The target was a tail assembly chaperone from Caudoviricetes, the tailed phages, and the sequence used may be one domain of it. The site was a largely helical surface with adjoining loops, mixing polar and hydrophobic side chains.

Target sequence: MTEYAPMLPGFEAPKTGMSKLEQRCSQHLVMLQDLGLLKDQDQVMAQLVMDLAHAVALSAAAGKAAGTALAVKPLMEALDKLPKPATEDAFAKMMQEAGLVG

Starting binder, a nanobody numbered sequentially along its chain: EVQLVESGGGLVQPGGSLRLSCAASGSTDNINRKAWYRQAPGKGRELVAGITRSGKTKYADSVKGRFTISRDNAKNTLYLQMNSLRPEDTAVYYCAFIQVRFGYPGSIEYWGQGTLVTVSS

A model of the two together, with the target as the first chain:
């Protein structure tokens, strides 16, 4: 029988698993890494993307629509500052395989 | 959630060929690594070949030039073409679908039950 672990006050555990937004951001970053596009100097921005995606998820889970909306723009700006694939065709295929476009 | 079933193993003579298949069911939207591993008796499990979501491949040195990993995304199936087989290729071959999460030290791994390949005269 597994013993219960108490939750620490002020340090609430995040919801189980990653949100859909966090999963999509993670997949994007892994894809950039696999393509050799994510260099050492990009690692801080990549972590910021994951931190912002987590913040959006926490705010949305708490029902804070205004806070959620304010966090999305910084997230999109951070994503835009990451390296992009070298060719349009390679980028379009990547987006399609990742399920980011219809 | 992801279930994997390998097929195509069997007994083959040295120099022969086999094609392994791994059929996946369930959602693979978050899978960004697909791979074949093998485990010979008394040894640890080792990577044979891997392919990323973007299509980049990696092979163990011992199989380069003889084995080819490929996929059919429409059929959600992973393949391993094994040519010029040698007795040392004898092992149970496992298919793995893997989600690597950025910034996390671990991965989420789904494994098949394995298919036996025996290379013997």
């Amino acid at each position: 029988m597994t013993e219960y672990a108490p939750m620490l006050p002020g340090f609430e555990a995040p919801k189980t698993g990653m949100s859909k937004l966090e999963q999509r951001c993670s997949q994007h970053l892994v894809m950039l890494q696999d393509l050799g596009l994510l260099k050492d100097q990009d690692q801080v921005m990549a972590q910021l993307v994951m931190d912002l995606a987590h913040a959006v998820a926490l705010s949305a889970a708490a029902g804070k629509a205004a806070g959620t909306a304010l966090a999305v723009k910084p997230l999109m700006e951070a994503l835009d500052k990451l390296p992009k694939p070298a060719t349009e065709d390679a980028f379009a295929k990547m987006m399609q395989e990742a399920g980011l476009v219809g | 959630e992801v279930q994997l079933v390998e097929s195509g193993g069997g007994l083959v003579q040295p120099g022969g060929s086999l094609r392994l298949s791994c059929a996946a069911s369930g959602s693979t939207d978050n899978i960004n690594r697909k791979a074949w591993y093998r485990q010979a008796p008394g040894k640890g499990r080792e990577l044979v070949a891997g392919i990323t979501r973007s299509g980049k491949t990696k092979y163990a040195d011992s199989v380069k030039g003889r084995f080819t990993i490929s996929r059919d995304n429409a059929k959600n199936t992973l393949y391993l073409q094994m040519n010029s087989l040698r007795p040392e290729d004898t092992a149970v071959y496992y298919c793995a679908f893997i989600q690597v999460r950025f910034g996390y030290p671990g991965s989420i791994e789904y494994w098949g039950q394995g298919t036996l390949v025996t290379v013997s005269s």

All structures and outcomes here were computed, and none was confirmed by experiment.

At the start, the binder's CDR1 met target Q23, Q27, V30 and D34, CDR2 lay against target D34 and L35, and CDR3 reached from target M18 to A46. Every replacement below was made in the binder, with the starting design as the first running best.

With R33→G + F102→S, the binder likely ranked below the running best. R33 in CDR1 had formed a salt bridge with target D34. F102 in CDR3 had rested against target S26, L29, L38 and A46, its backbone hydrogen bonding to S26. The mutant could not be placed reliably, but losing both a charge and a large hydrophobic ring plausibly left less to hold it.

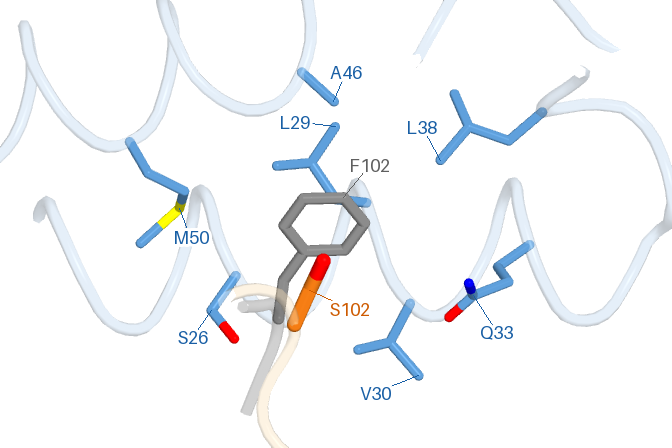
F102→S overlaid on the earlier pose near target S26, L29, L38 and A46, with the old side chain gray, the new one orange and target residues blue. Dashes in these pictures mark polar contacts in a single prediction; only those that persist from model to model count as bonds in the text.

The D29→T + N32→T mutation severely compromised predicted affinity. In CDR1, D29 had only grazed target Q27, whereas N32 had hydrogen bonded to it and touched V30. No dependable pose emerged. Threonine branches close to the backbone and may not reproduce the reach of the asparagine amide.

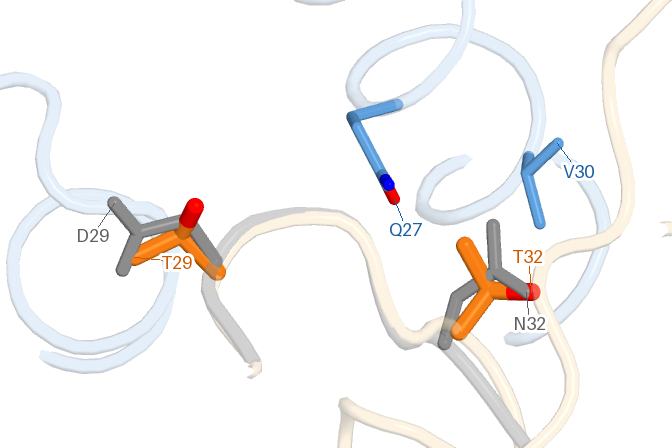
N32→T + D29→T overlaid on the earlier pose beside target Q27 and V30.

R53→N + F102→I made modelled binding much weaker. R53 in CDR2 had been marginal to target Q27, so suspicion fell on F102, although the mutant's placement was uncertain. Isoleucine is hydrophobic too, but may be too short to span target L29, L38 and A46.

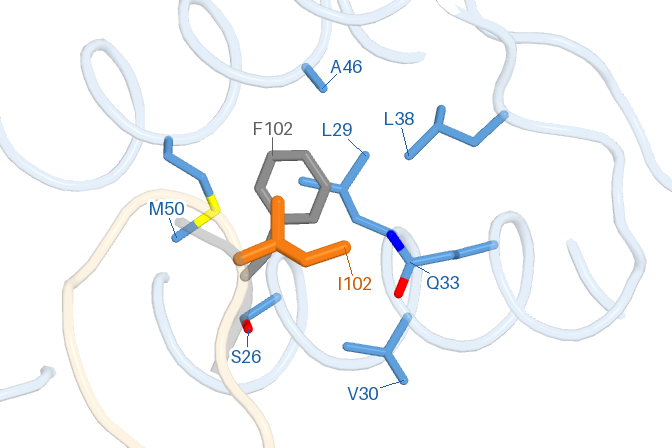
F102→I near target L29, L38 and A46.

With T52→I + F102→L, the binder likely ranked far below the running best. T52 in CDR2 had lain against target D34, and the new contacts could not be established. Leucine lacks the broad, flat face of phenylalanine, which may have mattered, though a contribution from I52 could not be excluded.

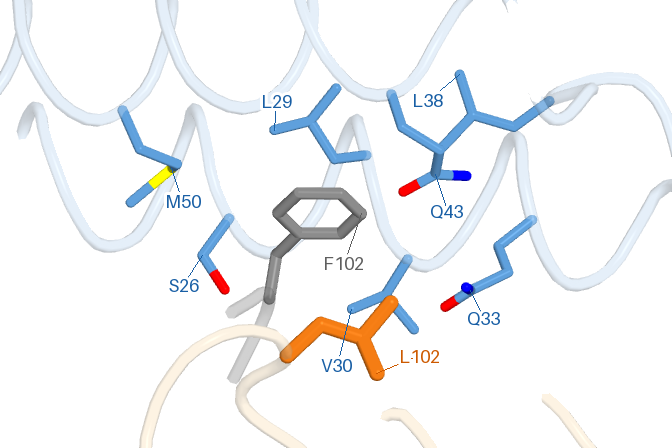
F102→L overlaid on the earlier pose near target L29, Q33 and L38.

The N32→L + Q99→Y mutation sharply reduced predicted affinity, leaving no trustworthy pose. Leucine cannot make the side-chain hydrogen bond that N32 had made to target Q27. Tyrosine also added bulk in CDR3, where Q99 had just brushed the same residue. Either could have disturbed this polar patch.

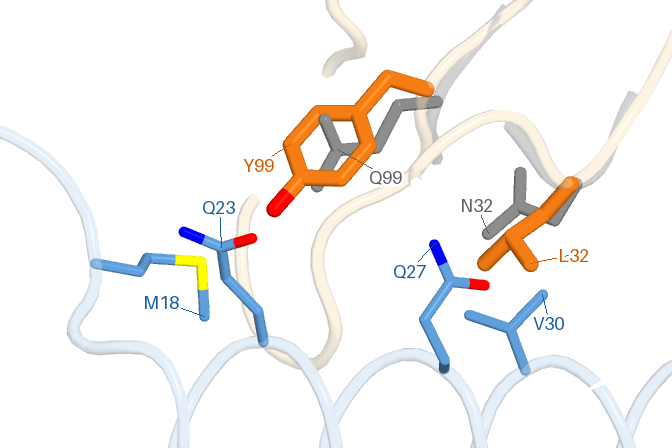
N32→L + Q99→Y overlaid on the earlier pose near target Q23, Q27 and V30.

R33→L + V100→L made predicted binding weaker. A hydrophobic side chain replaced the partner of target D34, and a larger one replaced V100, which had lightly touched target S26 and V30 from CDR3. Poor company for the carboxylate or crowding against the helix might explain it, but the pose was too uncertain to tell.

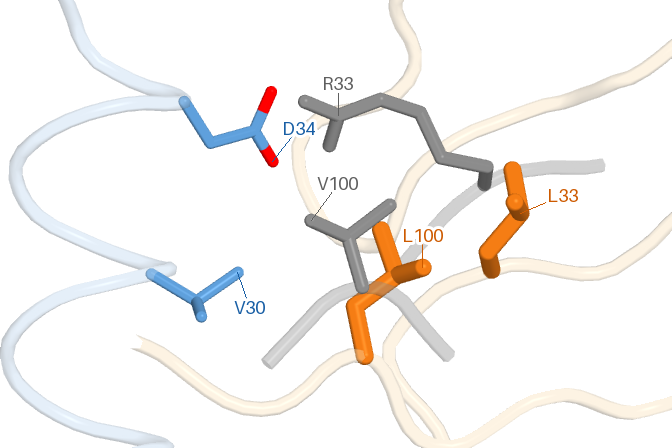
V100→L + R33→L beside target V30 and D34.

With N30→G + Q99→N + R101→P, the binder likely fell below the running best. N30 in CDR1 had hydrogen bonded to target Q23 and, through its backbone, to Q27, while R101 in CDR3 had leaned on target M18. Q99 had contributed little. No clear pose resulted; glycine and proline may have cost contact surface and altered both loops.

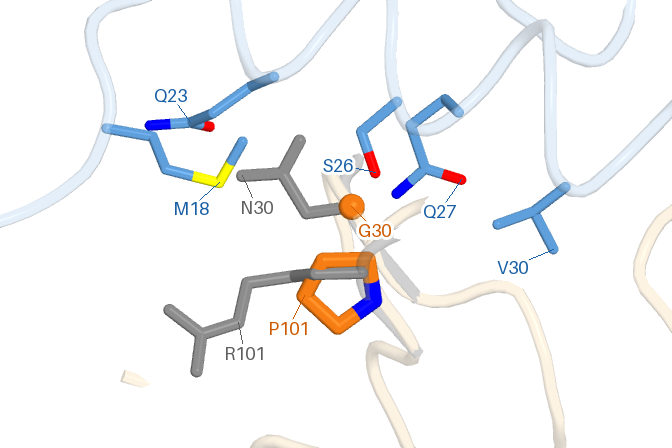
R101→P + N30→G overlaid on the earlier pose near target M18, Q23 and Q27.

The N30→H + R33→H mutation greatly lowered expected affinity. Rigid, mostly uncharged rings replaced the side chains that had engaged target Q23 and D34. They may have fitted those spaces poorly, but without a credible pose neither could be singled out.

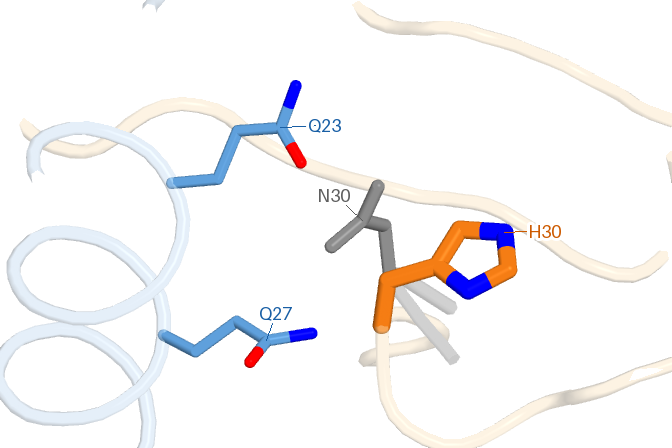
N30→H beside target Q23 and Q27.

R33→K + R53→L made predicted binding about the same. Lysine kept the salt bridge to target D34, L53 settled against target Q27, and the backbone of binder I31 gained a hydrogen bond to Q27. Another long, positive side chain seemed acceptable at 33, but the added contacts brought no net benefit.

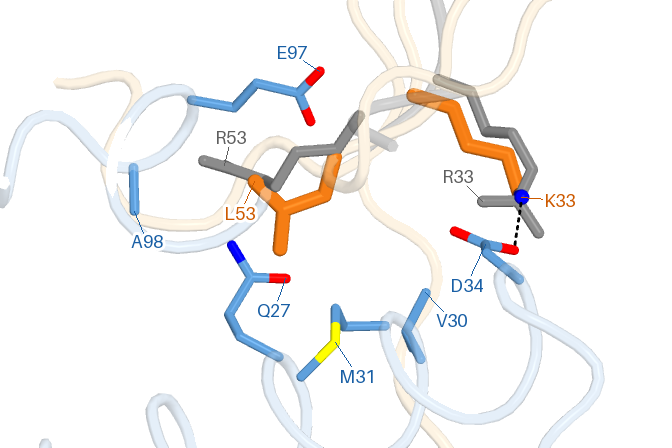
R53→L + R33→K near target Q27, M31 and D34.

With R33→Q + R53→Q, the binder likely ranked alongside the running best. Q33 of the binder lost the salt bridge and held no consistent contact, while Q53 moved against target M31. Binder T52 and S54 gained hydrogen bonds to target D34, perhaps in compensation. The salt bridge therefore looked dispensable when D34 had other polar partners.

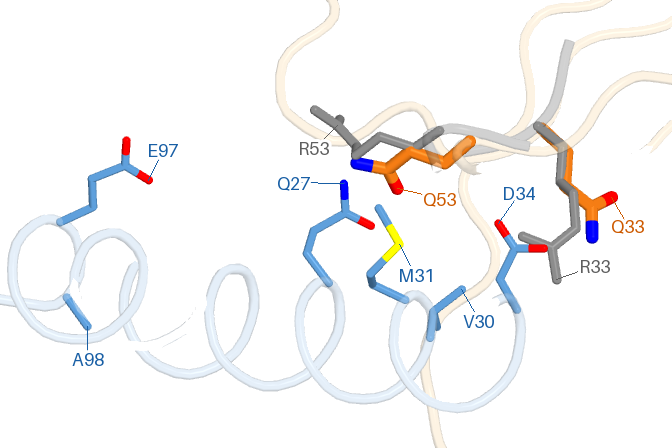
R53→Q + R33→Q near target Q27, M31 and D34.

The D29→T + F102→G mutation heavily compromised predicted affinity, and the mutant had no well-defined placement. D29 had only skimmed target Q27, whereas glycine removed the whole ring from the patch around target L29, L38 and A46. That was the likelier cause, although D29→T had also been part of an earlier loss. The starting design was still the running best.

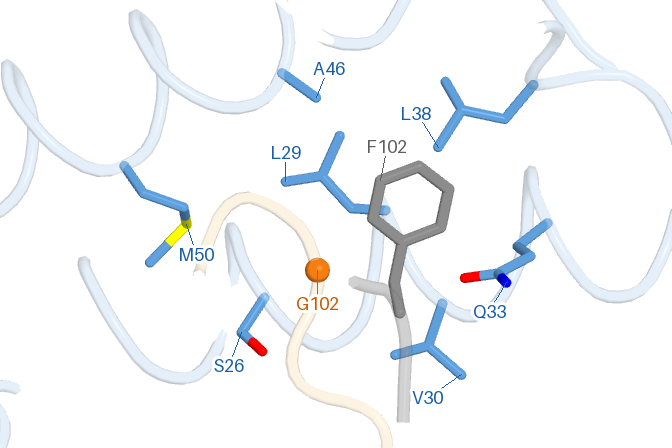
F102→G near target L29, L38 and A46.

S54→V + Y104→R made modelled binding stronger. In CDR2, S54 had touched target L35, and valine reached M31 as well, a sensible match of nonpolar surfaces. In CDR3, Y104 had made no lasting contact, whereas arginine lay against target M18, presumably using its long aliphatic stem. Either could have supplied the gain, and both were carried into the new running best.

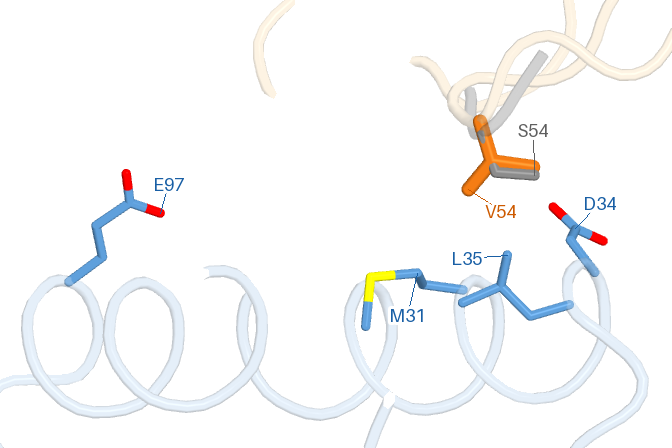
S54→V beside target M31, D34 and L35.

With F102→L + R104→H, the binder likely ranked well below the running best. The replacements removed the ring from target L29, L38 and A46 and shortened the side chain that had just reached M18. The pose was unreliable, but the result echoed the earlier loss involving L102.

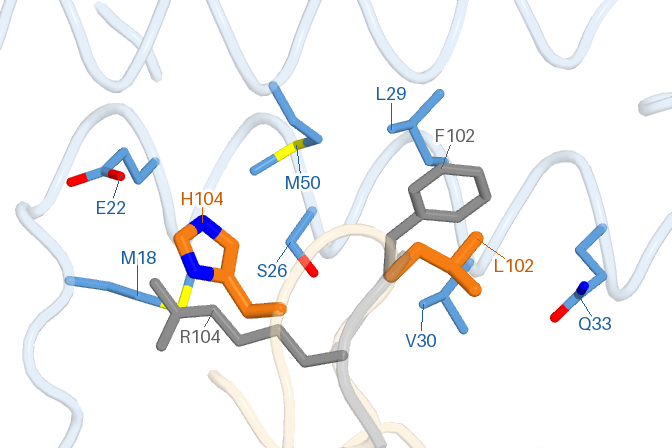
F102→L + R104→H near target M18, S26 and L29.

The N30→L + R101→F mutation boosted predicted affinity. L30 gave up the hydrogen bonds of N30 but lay against target Q23 and R24. F101 kept the contact with target M18 and extended it to T16. Elsewhere, binder E1 formed a salt bridge with target K15, Q99 hydrogen bonded to Q23, and V100 closed on V30. Broader nonpolar contact, with Q99 taking over at Q23, may explain the gain. This mutant became the running best.

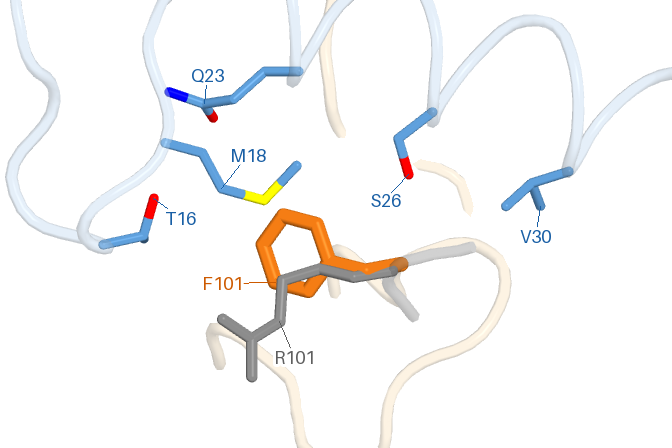
R101→F beside target T16 and M18.

V54→T + F102→L made predicted binding far weaker. T54 kept target L35 but lost the contact valine had with D34. L102 retained the backbone hydrogen bond to target S26 and touched L29 and Q33, but no longer reached L38 or A46. The pose shifted, and the salt bridge from binder E1 to target K15 disappeared. This supported the inference that leucine was too short to anchor the loop.

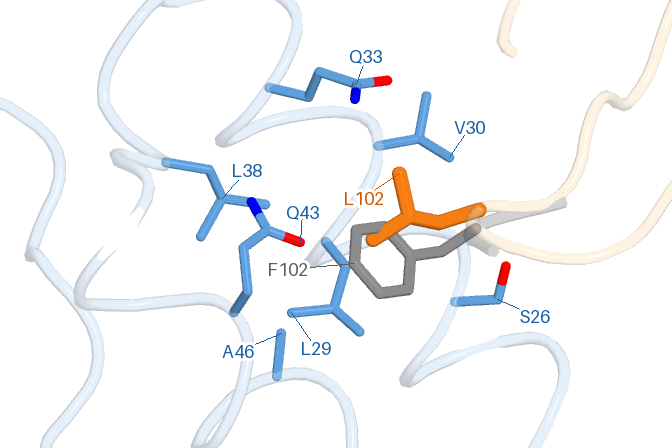
F102→L near target L29, Q33, L38 and A46.

With D29→P + L30→S + R33→F, the binder likely dropped far below the running best. By then D29 had a salt bridge to target R24 and a backbone hydrogen bond to Q27, and proline kept neither. S30 traded contact with target Q23 and R24 for a backbone hydrogen bond to Q27, while F33 lost D34. Binder N32 also left target V30, and K56 and Q99 lost their hydrogen bonds to D34 and Q23. The damage apparently spread beyond CDR1.

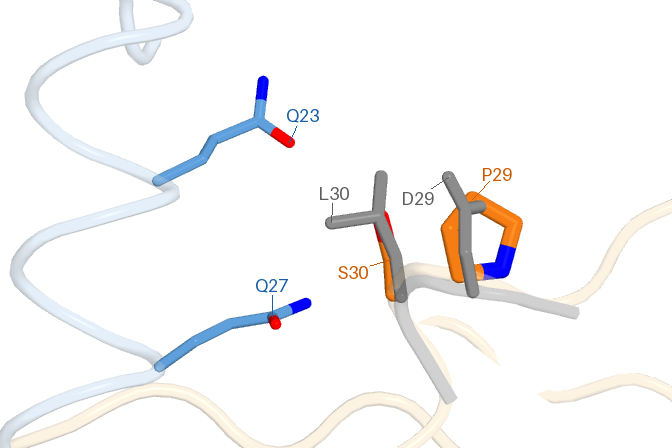
L30→S + D29→P beside target Q23 and Q27, with the old binder overlaid on the new pose.

The T52→L + F102→Y + G106→E mutation raised predicted affinity. L52 lay against target D34 as threonine had, and position 106 in CDR3 had no persistent contact before or after. Y102 kept the backbone bond to target S26 and the contacts with L29, L38 and A46, added Q33 and M50, and hydrogen bonded to Q43. A ring with a polar tip suited this hydrophobic patch and its glutamine rim, making tyrosine the likeliest contributor, though it was not tested alone. All three replacements were kept.

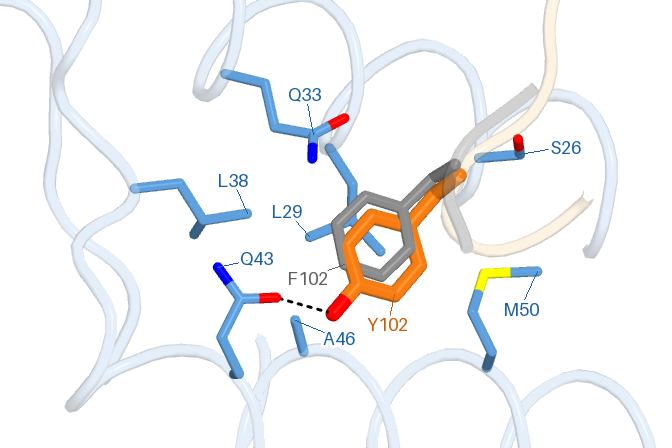
F102→Y near target L29, L38, Q43, A46 and M50.

That mutant was the best overall, with a confidently modelled interface and predicted binding far better than at the start. It carried N30→L + T52→L + S54→V + R101→F + F102→Y + Y104→R + G106→E.

Final sequence: EVQLVESGGGLVQPGGSLRLSCAASGSTDLINRKAWYRQAPGKGRELVAGILRVGKTKYADSVKGRFTISRDNAKNTLYLQMNSLRPEDTAVYYCAFIQVFYGRPESIEYWGQGTLVTVSS

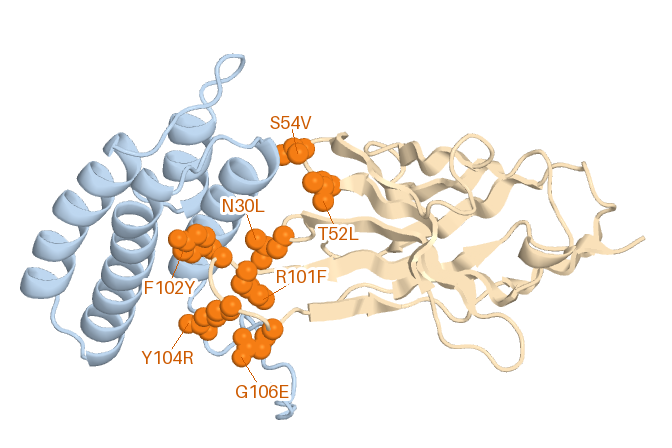
The whole final complex, with the target pale blue, the binder pale orange and side chains that differ from the start as orange spheres.

The predictions favored, above all, an aromatic residue at binder position 102, with tyrosine spanning target L29, L38, A46 and M50 and bonding to Q43. Around it, they favored largely nonpolar contact: F101 and the long R104 against target M18, L30 against Q23 and R24, and V54 against M31 and L35. The best design also held polar partners along the helix, with binder D29 at target R24, N32 at Q27, Q99 at Q23, and R33 and K56 at D34. Position 33 tolerated lysine or glutamine, while position 53 accepted leucine or glutamine without evident gain.

The predictions argued against small or aliphatic residues at 102, threonine or leucine at 32, threonine or proline at 29, glycine, serine or histidine at 30, and glycine, leucine or rings at 33. Every mutant combined replacements, so these preferences remained inferences, best supported at position 102.